Scientist: The target is a bacterial Roadblock/LAMTOR2 domain-containing protein, with this sequence: MRARAPRSDGSTMIDTKVLEAAVHDLRSILRDGLLATDIWERSAGLSLAGFNQQPVAVALFTRITEELDSSLRDSNFPPLGRYYLLDMAGNHTVVVLNHGTLLQGMLVDNKRANLGILISVAIPRMIETIAHASAR

The starting minibinder is: VKARIPGKGPVIEIELREDGSYTMRAYLEDDGSPLSDESYRIAEEVARRVAEILRRYRDELRAL

Predicted structure:
């Protein structure tokens, strides 16, 4: 007798092993320049994987990203691309990556991380790796 | 707070100043060349809206 148990719904949409691998990769690329990262479903607002997870930041950037999406749409500007970046006081950078149904935030210490490595290595690696987690 | 929003083609950079005013730059990502007059007017409207978002969340952003 064949069991058609509920294996196909939640687990095949989001592969948390892929998310954990992405967090590992990001930490190895940015080292002590990475202060925190979270990967979450934009609809739920709860982190599925991360390092030094920041639930307040997850909630904040879910709201900010939604308002950015609306503003671009209402202005007939091209939709939000793969990421946006906030240059913050205290030598901090926030990057928010748009992976589709997932968002990823990272908090970066500019004194310990190189912006070139962030843009040319870290962000592309996250895009490539996370593409495997959000397959349907 | 300085936001950079890269799109496919155009990039908008907005800096929200301490007094609540903002500045913007808009250019094509691939070579930094200026936008057409029409695209620049659209970018100005986007910048205005983004500046309002940054103002609304200013205290929360500062707390990070």
């Amino acid at each position: 007798m064949r069991a058609r148990a509920p294996r196909s719904d939640g687990s095949t949409m989001i592969d948390t092993k892929v998310l954990e691998a992405a967090v590992h990769d990001l930490r190895s690329i940015l080292r002590d320049g990475l202060l925190a990262t979270d990967i979450w479903e934009r609809s739920a607002g709860l982190s599925l994987a991360g390092f030094n997870q920041q639930p307040v930041a997850v909630a904040l950037f879910t709201r900010i990203t939604e308002e950015l999406d609306s503003s671009l749409r209402d202005s007939n500007f091209p939709p939000l691309g793969r990421y946006y970046l906030l240059d913050m006081a205290g030598n901090h950078t926030v990057v928010v990556l748009n992976h589709g149904t997932l968002l990823q935030g990272m908090l970066v210490d500019n004194k310990r991380a190189n912006l070139g490595i962030l843009i040319s290595v870290a962000i592309p690696r996250m895009i490539e790796t996370i593409a495997h987690a959000s397959a349907r | 707070v300085k936001a950079r929003i890269p799109g496919k083609g155009p990039v908008i950079e907005i800096e929200l100043r301490e007094d609540g005013s903002y500045t913007m730059r808009a250019y094509l990502e691939d070579d930094g060349s200026p936008l057409s007059d029409e695209s620049y007017r659209i970018a100005e409207e986007v910048a205005r809206r983004v500046a309002e978002i940054l103002r609304r969340y200013r205290d929360e952003l500062r707390a990070l």

Colleague: All structures here, and all verdicts on whether a change helps, hurts or preserves binding, are computed rather than measured.

Scientist: The first step pairs K8→E, in a binder loop, with S39→L, in its helix. Neither original residue has a steady target contact. What happens?

Colleague: The pair is predicted to be beneficial and becomes the working design. The binder's L39 now rests against the target's F77, while E8 finds no steady partner and L64 loses contact with the target's L60. Leucine probably covers the aromatic ring better than a small, polar serine, though the mutations' effects can't be separated.

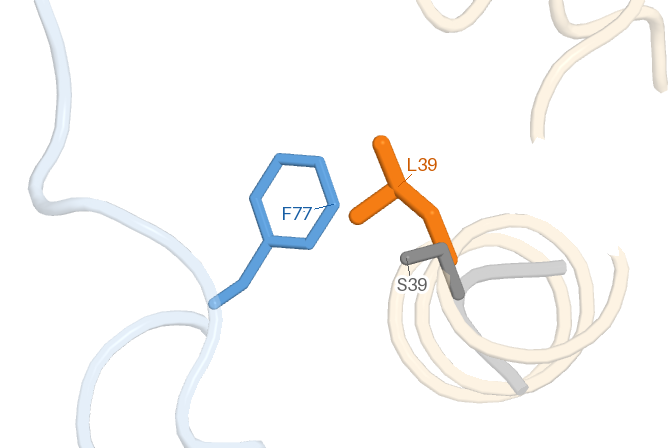
S39→L beside the target's F77, with the old side chain gray, the new one orange and target residues blue. Only one of the repeated predictions is pictured each time, with dashes for its possible hydrogen bonds; the description keeps to bonds found in a majority of the models.

Scientist: What about L54→F? That helix leucine only grazes the target's L86.

Colleague: It is predicted to be neutral, so the leucine stays. Phenylalanine does pack against the target's L86, but the fuller contact brings no evident gain.

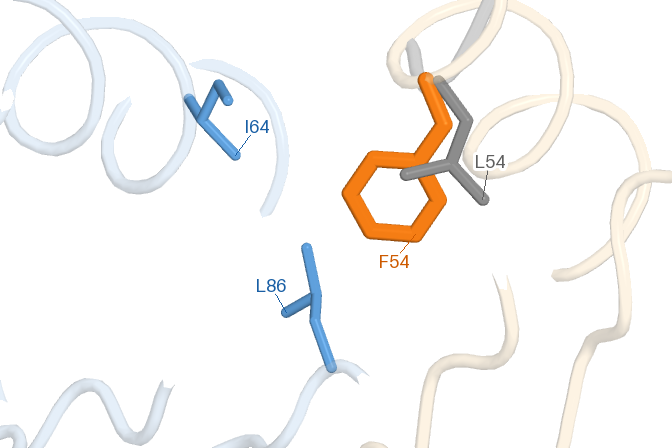
L54→F with the target's I64 and L86.

Scientist: Next door, the binder's I53 lies against the target's I64, E67 and L68. How does I53→K fare?

Colleague: That variant is predicted to bind more weakly. Lysine keeps only the contact with the target's E67. Having an opposite charge nearby apparently can't repay the lost hydrophobic packing.

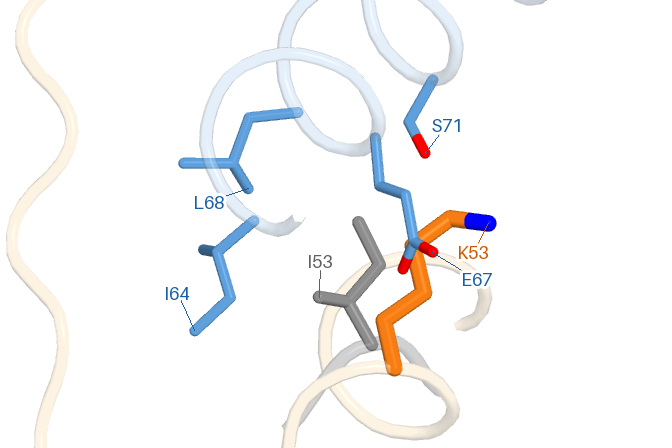
I53→K with the target's I64, E67, L68 and S71.

Scientist: Take L39→M with E60→M, both in the helix. L39 touches the target's F77, and E60 contacts its L60 and forms a salt bridge with its R63.

Colleague: Predicted binding is about the same, and neither mutation is kept. The methionines preserve the packing on the target's F77 and L60, but the salt bridge goes. Either that bridge matters little or the changes offset each other.

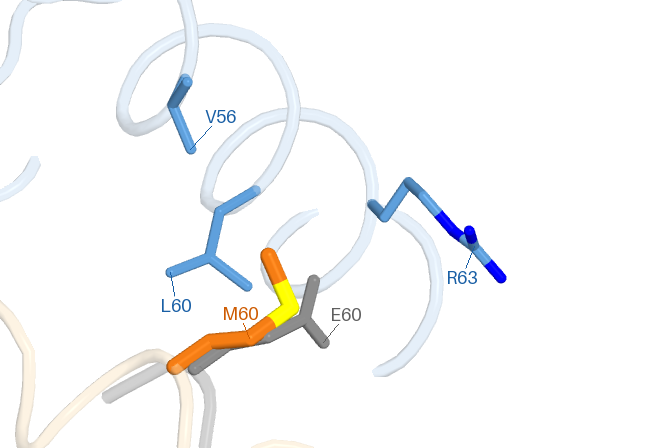
E60→M with the target's V56, L60 and R63.

Scientist: And V1→L with R56→E? V1 opens the binder's first strand and brushes the target's D87, while R56, in the helix, pairs with the target's E67.

Colleague: Together they are predicted to be deleterious. The new leucine merely skims the target's L86, D87 and M88, and the binder's E56 puts a negative charge beside the target's E67. Turning a salt bridge into repulsion is the likelier cause, though it isn't isolated.

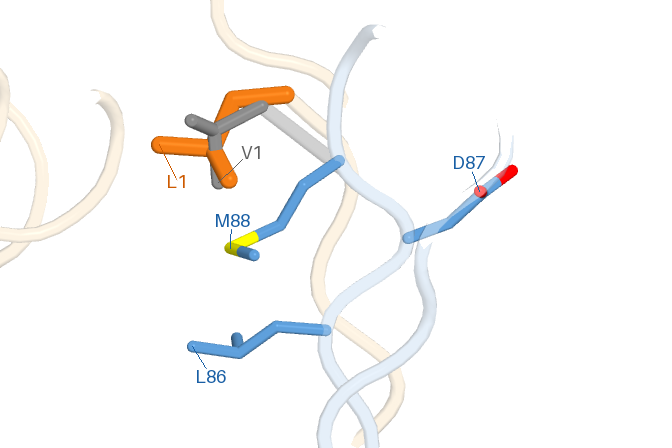
V1→L with the target's L86, D87 and M88.

Scientist: Now I5→D and L61→I. The binder's I5, in the first strand, lightly touches the target's L68, L80 and Y84. Its L61, in the helix, sits against the target's F61, I64 and M88.

Colleague: This variant is predicted to bind far more weakly, with no reliable placement on the target. Aspartate would bring a charge into hydrophobic surroundings, and isoleucine branches closer to the backbone than leucine, which may spoil the fit. Either could be responsible.

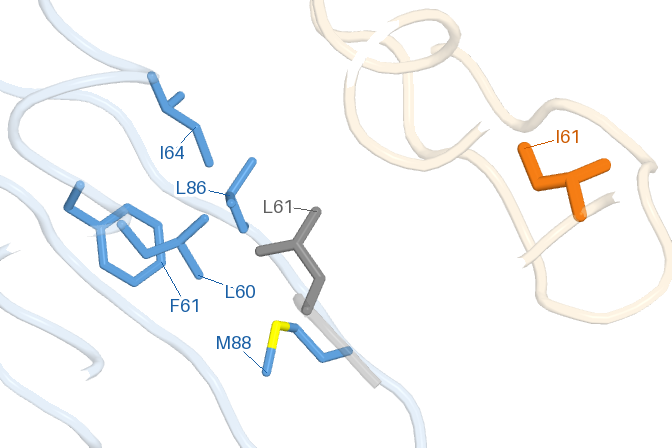
L61→I, overlaid on the earlier design's pose, with the target's L60, F61, I64, L86 and M88.

Scientist: The binder's R4, also in the first strand, packs against the target's L85 and shares a backbone hydrogen bond with it. What does R4→Y do?

Colleague: Tighter binding is predicted, and Y4 joins the working design. It keeps both interactions with the target's L85 and also reaches Y83. An aromatic ring probably suits that face of the target's strand better than a flexible, charged arginine.

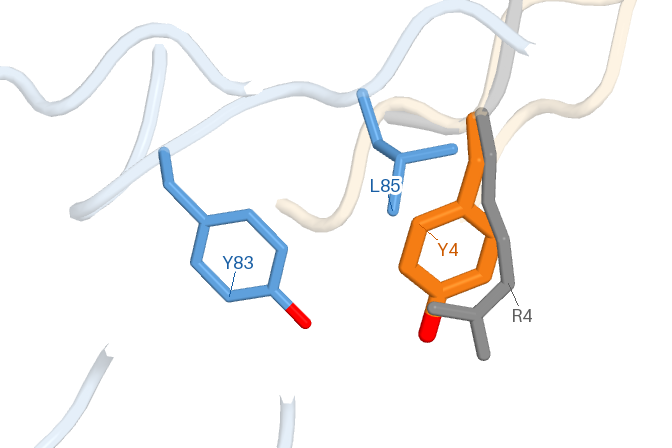
R4→Y with the target's Y83 and L85.

Scientist: Consider P10→V with V50→W. P10, in the second strand, lies on the target's F77 and P78, and V50, in the helix, touches its L68.

Colleague: The prediction is strongly deleterious. Tryptophan reaches the target's L68, L80 and Y84, and the binder's I5 and L64 gain contacts. However, V10 has no steady partner, and the binder's L39 and I42 come away from the target's F77 and S75, respectively. The bulky ring may shift the helix, or losing proline may loosen the hold on the target's loop.

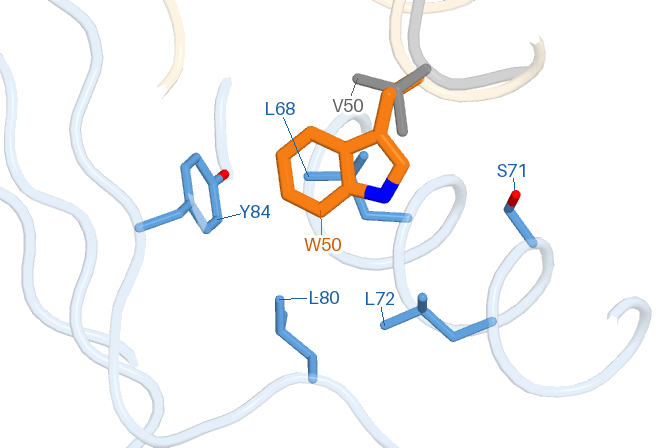
V50→W with the target's L68, S71, L72, L80 and Y84.

Scientist: How about Y57→W? This helix tyrosine packs against the target's L60, R63, I64 and E67, and hydrogen-bonds to E67.

Colleague: It is predicted to bind more weakly. Tryptophan keeps all those interactions, and the binder's L61 even gains contact with the target's I64, so the contacts don't explain the drop.

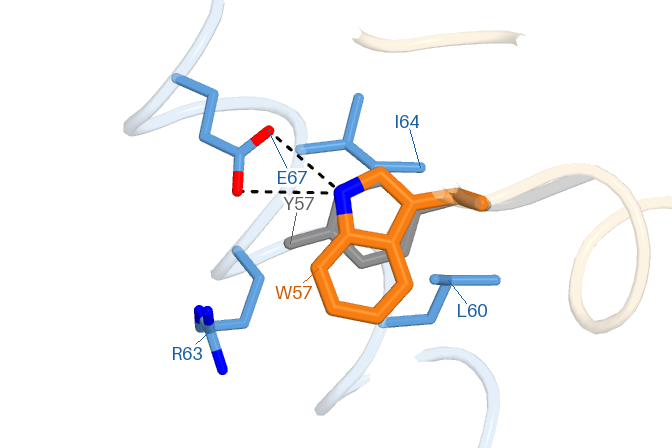
Y57→W with the target's L60, R63, I64 and E67.

Scientist: The next step combines A3→L and E60→R. A3, in the first strand, is only just in touch with the target's L85 and L86. E60 has its contact with the target's L60 and its bridge to R63.

Colleague: Much weaker binding is predicted, and no dependable complex emerges. Leucine may crowd the paired strands, and arginine would face the target's positive R63. Since the variant carrying E60→M held up, losing the bridge seems an insufficient explanation.

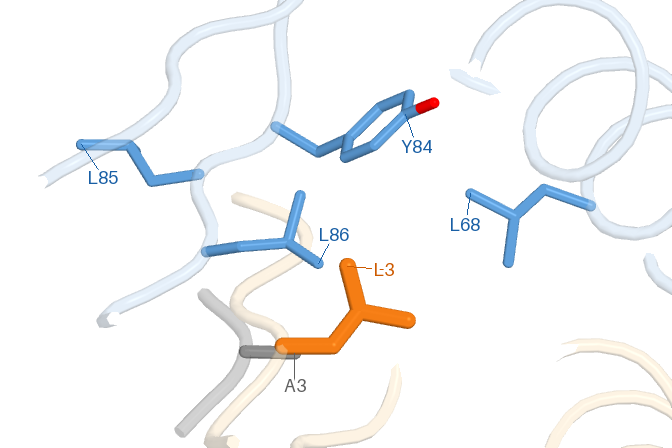
A3→L with the target's L68, Y84, L85 and L86.

Scientist: What of I12→S with L64→Q? I12, in the second strand, touches the target's F77. L64, the binder's terminal residue, contacts the target's F61 and M88.

Colleague: They are predicted to be severely deleterious, leaving the binding position uncertain. Both swap a hydrophobic side chain for a polar one where the target is nonpolar, so either could do harm.

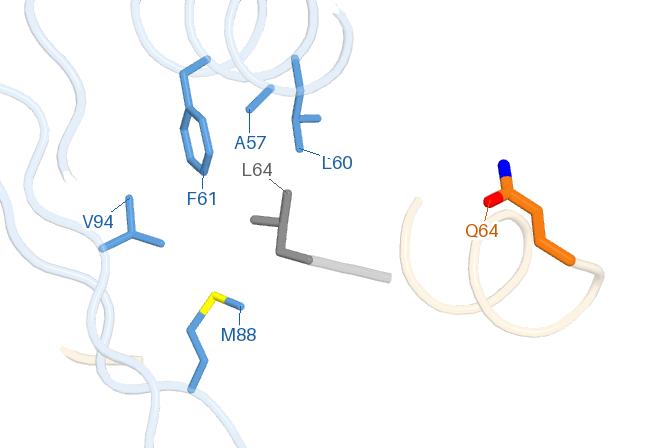
L64→Q, overlaid on the earlier design's pose, with the target's A57, L60, F61, M88 and V94.

Scientist: And K2→M? That first-strand lysine makes a backbone hydrogen bond with the target's D87.

Colleague: Binding is predicted to weaken. The hydrogen bond survives, but the binder's L64 loses the target's M88. Lysine's charge may help near the acidic D87, although no salt bridge is seen.

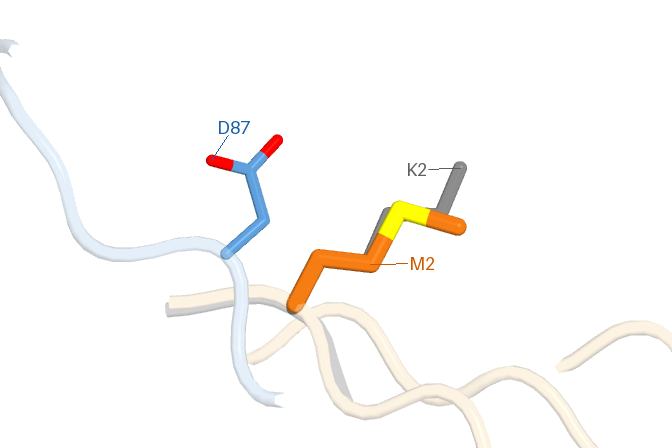
K2→M with the target's D87.

Scientist: What happens with V1→H, where the binder's valine has just that glancing contact with the target's D87?

Colleague: It is predicted to bind far more weakly, and it finds no convincing pose. So slight a contact doesn't account for so large a loss.

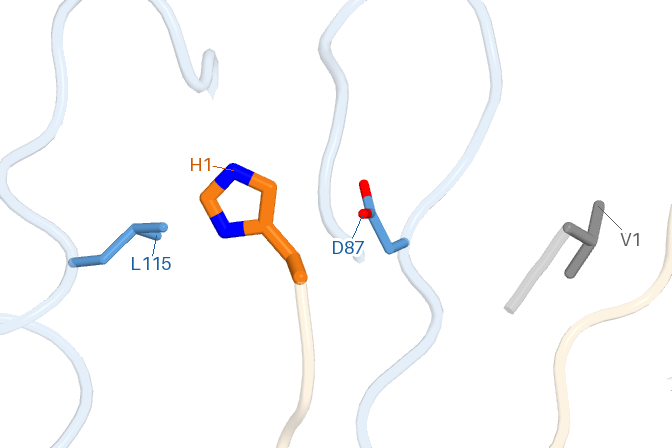
V1→H, overlaid on the earlier design's pose, with the target's D87 and L115.

Scientist: Suppose L64→Q comes alone, replacing the binder's leucine that rests on the target's F61 and M88.

Colleague: By itself it is predicted to be strongly deleterious, again without a trustworthy pose. It could therefore account for the earlier paired result, which leaves the effect of I12→S unknown. The binder's terminal leucine appears to be a hydrophobic anchor.

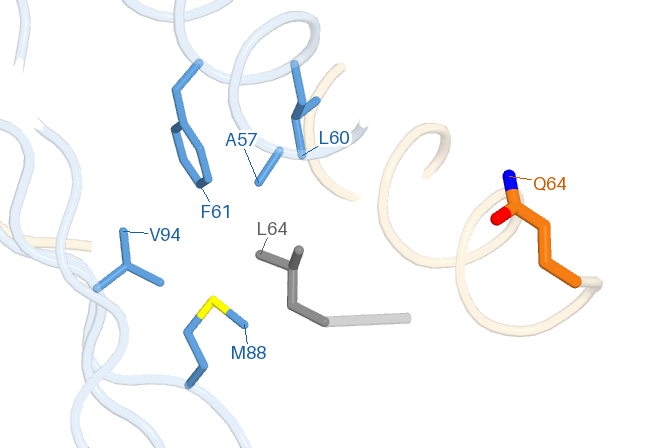
L64→Q alone, overlaid on the earlier design's pose, with the target's A57, L60, F61, M88 and V94.

Scientist: In the working design, the helix residue L61 also touches the target's F61 and M88. How does L61→W do?

Colleague: A large loss of binding is predicted. Tryptophan contacts the target's L86 and M88 but leaves its F61, while the binder's L64 trades the target's M88 for A57. The big ring probably disrupts a patch that the leucines fit together.

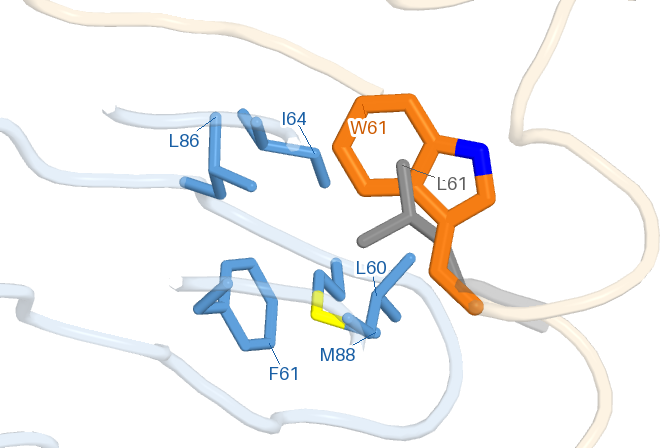
L61→W with the target's L60, F61, I64, L86 and M88.

Scientist: Take G7→T with Y57→H. The loop glycine hardly touches the target's P79 and G81. The tyrosine lies against the target's L60, R63, I64 and E67, with its hydrogen bond to E67.

Colleague: This variant is predicted to bind much more tightly and becomes the working design. T7 nestles against the target's L72, F77, P78, P79 and L80. The binder's E8 gains a backbone hydrogen bond to the target's P79, and its I5 reaches the target's Y84, though its Y4 stops packing on the target's L85. H57 retains the tyrosine's interactions except with the target's R63. Threonine filling space that glycine left empty is a plausible reason, but histidine may contribute too.

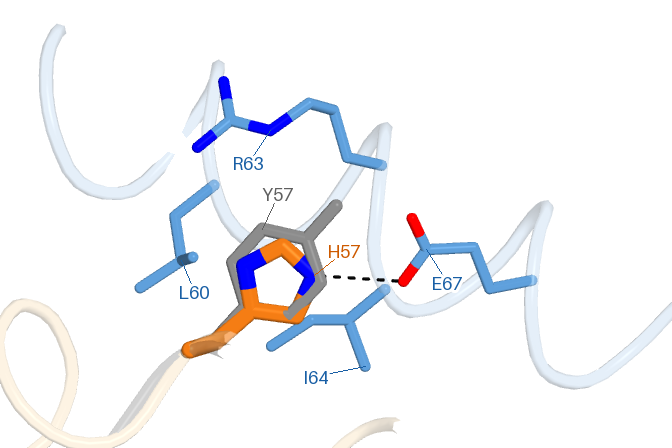
Y57→H with the target's L60, R63, I64 and E67.

Scientist: And P10→Q with A43→E? The strand proline touches the target's F77 and P78, and the helix alanine also touches F77.

Colleague: The combination is predicted to be highly deleterious. Both new residues still reach the target's F77, but Q10 misses its P78. The binder's Y4 switches from the target's Y83 to L85, I5 loses the target's Y84, and T7 loses its L72. Polar groups around the phenylalanine may unsettle this region, though neither mutation can be singled out.

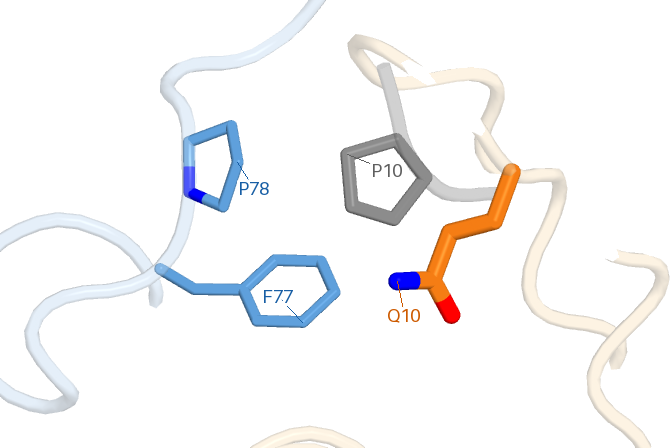
P10→Q with the target's F77 and P78.

Scientist: Which design comes out best overall?

Colleague: The one carrying R4→Y, G7→T, K8→E, S39→L and Y57→H. It is predicted to bind far more tightly than the start, with a confidently modelled interface: VKAYIPTEGPVIEIELREDGSYTMRAYLEDDGSPLSDELYRIAEEVARRVAEILRRHRDELRAL

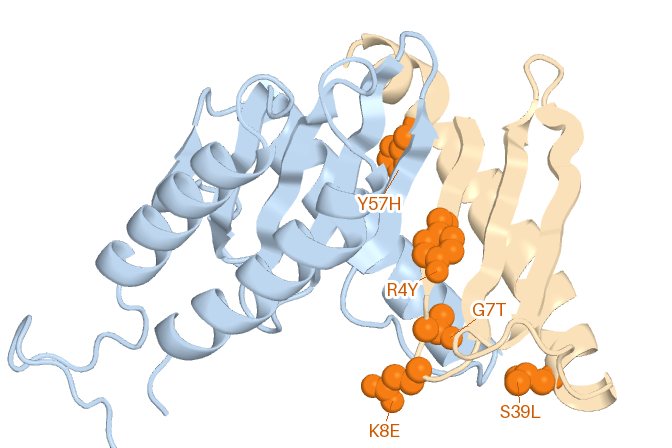
The whole final complex, with the target pale blue, the binder pale orange and side chains that differ from the start as orange spheres.

Scientist: So what does this target want from a binder?

Colleague: The predictions favor a binder strand whose backbone pairs with the target's G81, L85 and D87, with lysine at position 2 and an aromatic residue at 4 facing the target's Y83. They also favor enclosing the target's F77 with the binder's T7 and the nonpolar P10, I12, L39, I42, A43 and V46.

Along the target's helix, the binder's V50 and I53 supply hydrophobic packing on L68. The binder's R56 and H57 offer the target's E67 a positive charge and a hydrogen bond, while its E60 bridge to the target's R63 looks more dispensable. Leucines at binder positions 61 and 64 cover the target's F61 and M88.

The predictions disfavor polar replacements at binder positions 53 and 64, tryptophan at 57 or 61, and histidine at 1. On evidence from paired mutations only, they also caution against like charges facing the target's E67 or R63, added bulk at binder positions 3 and 50, a charge at 5 or 43, and replacing the proline at 10.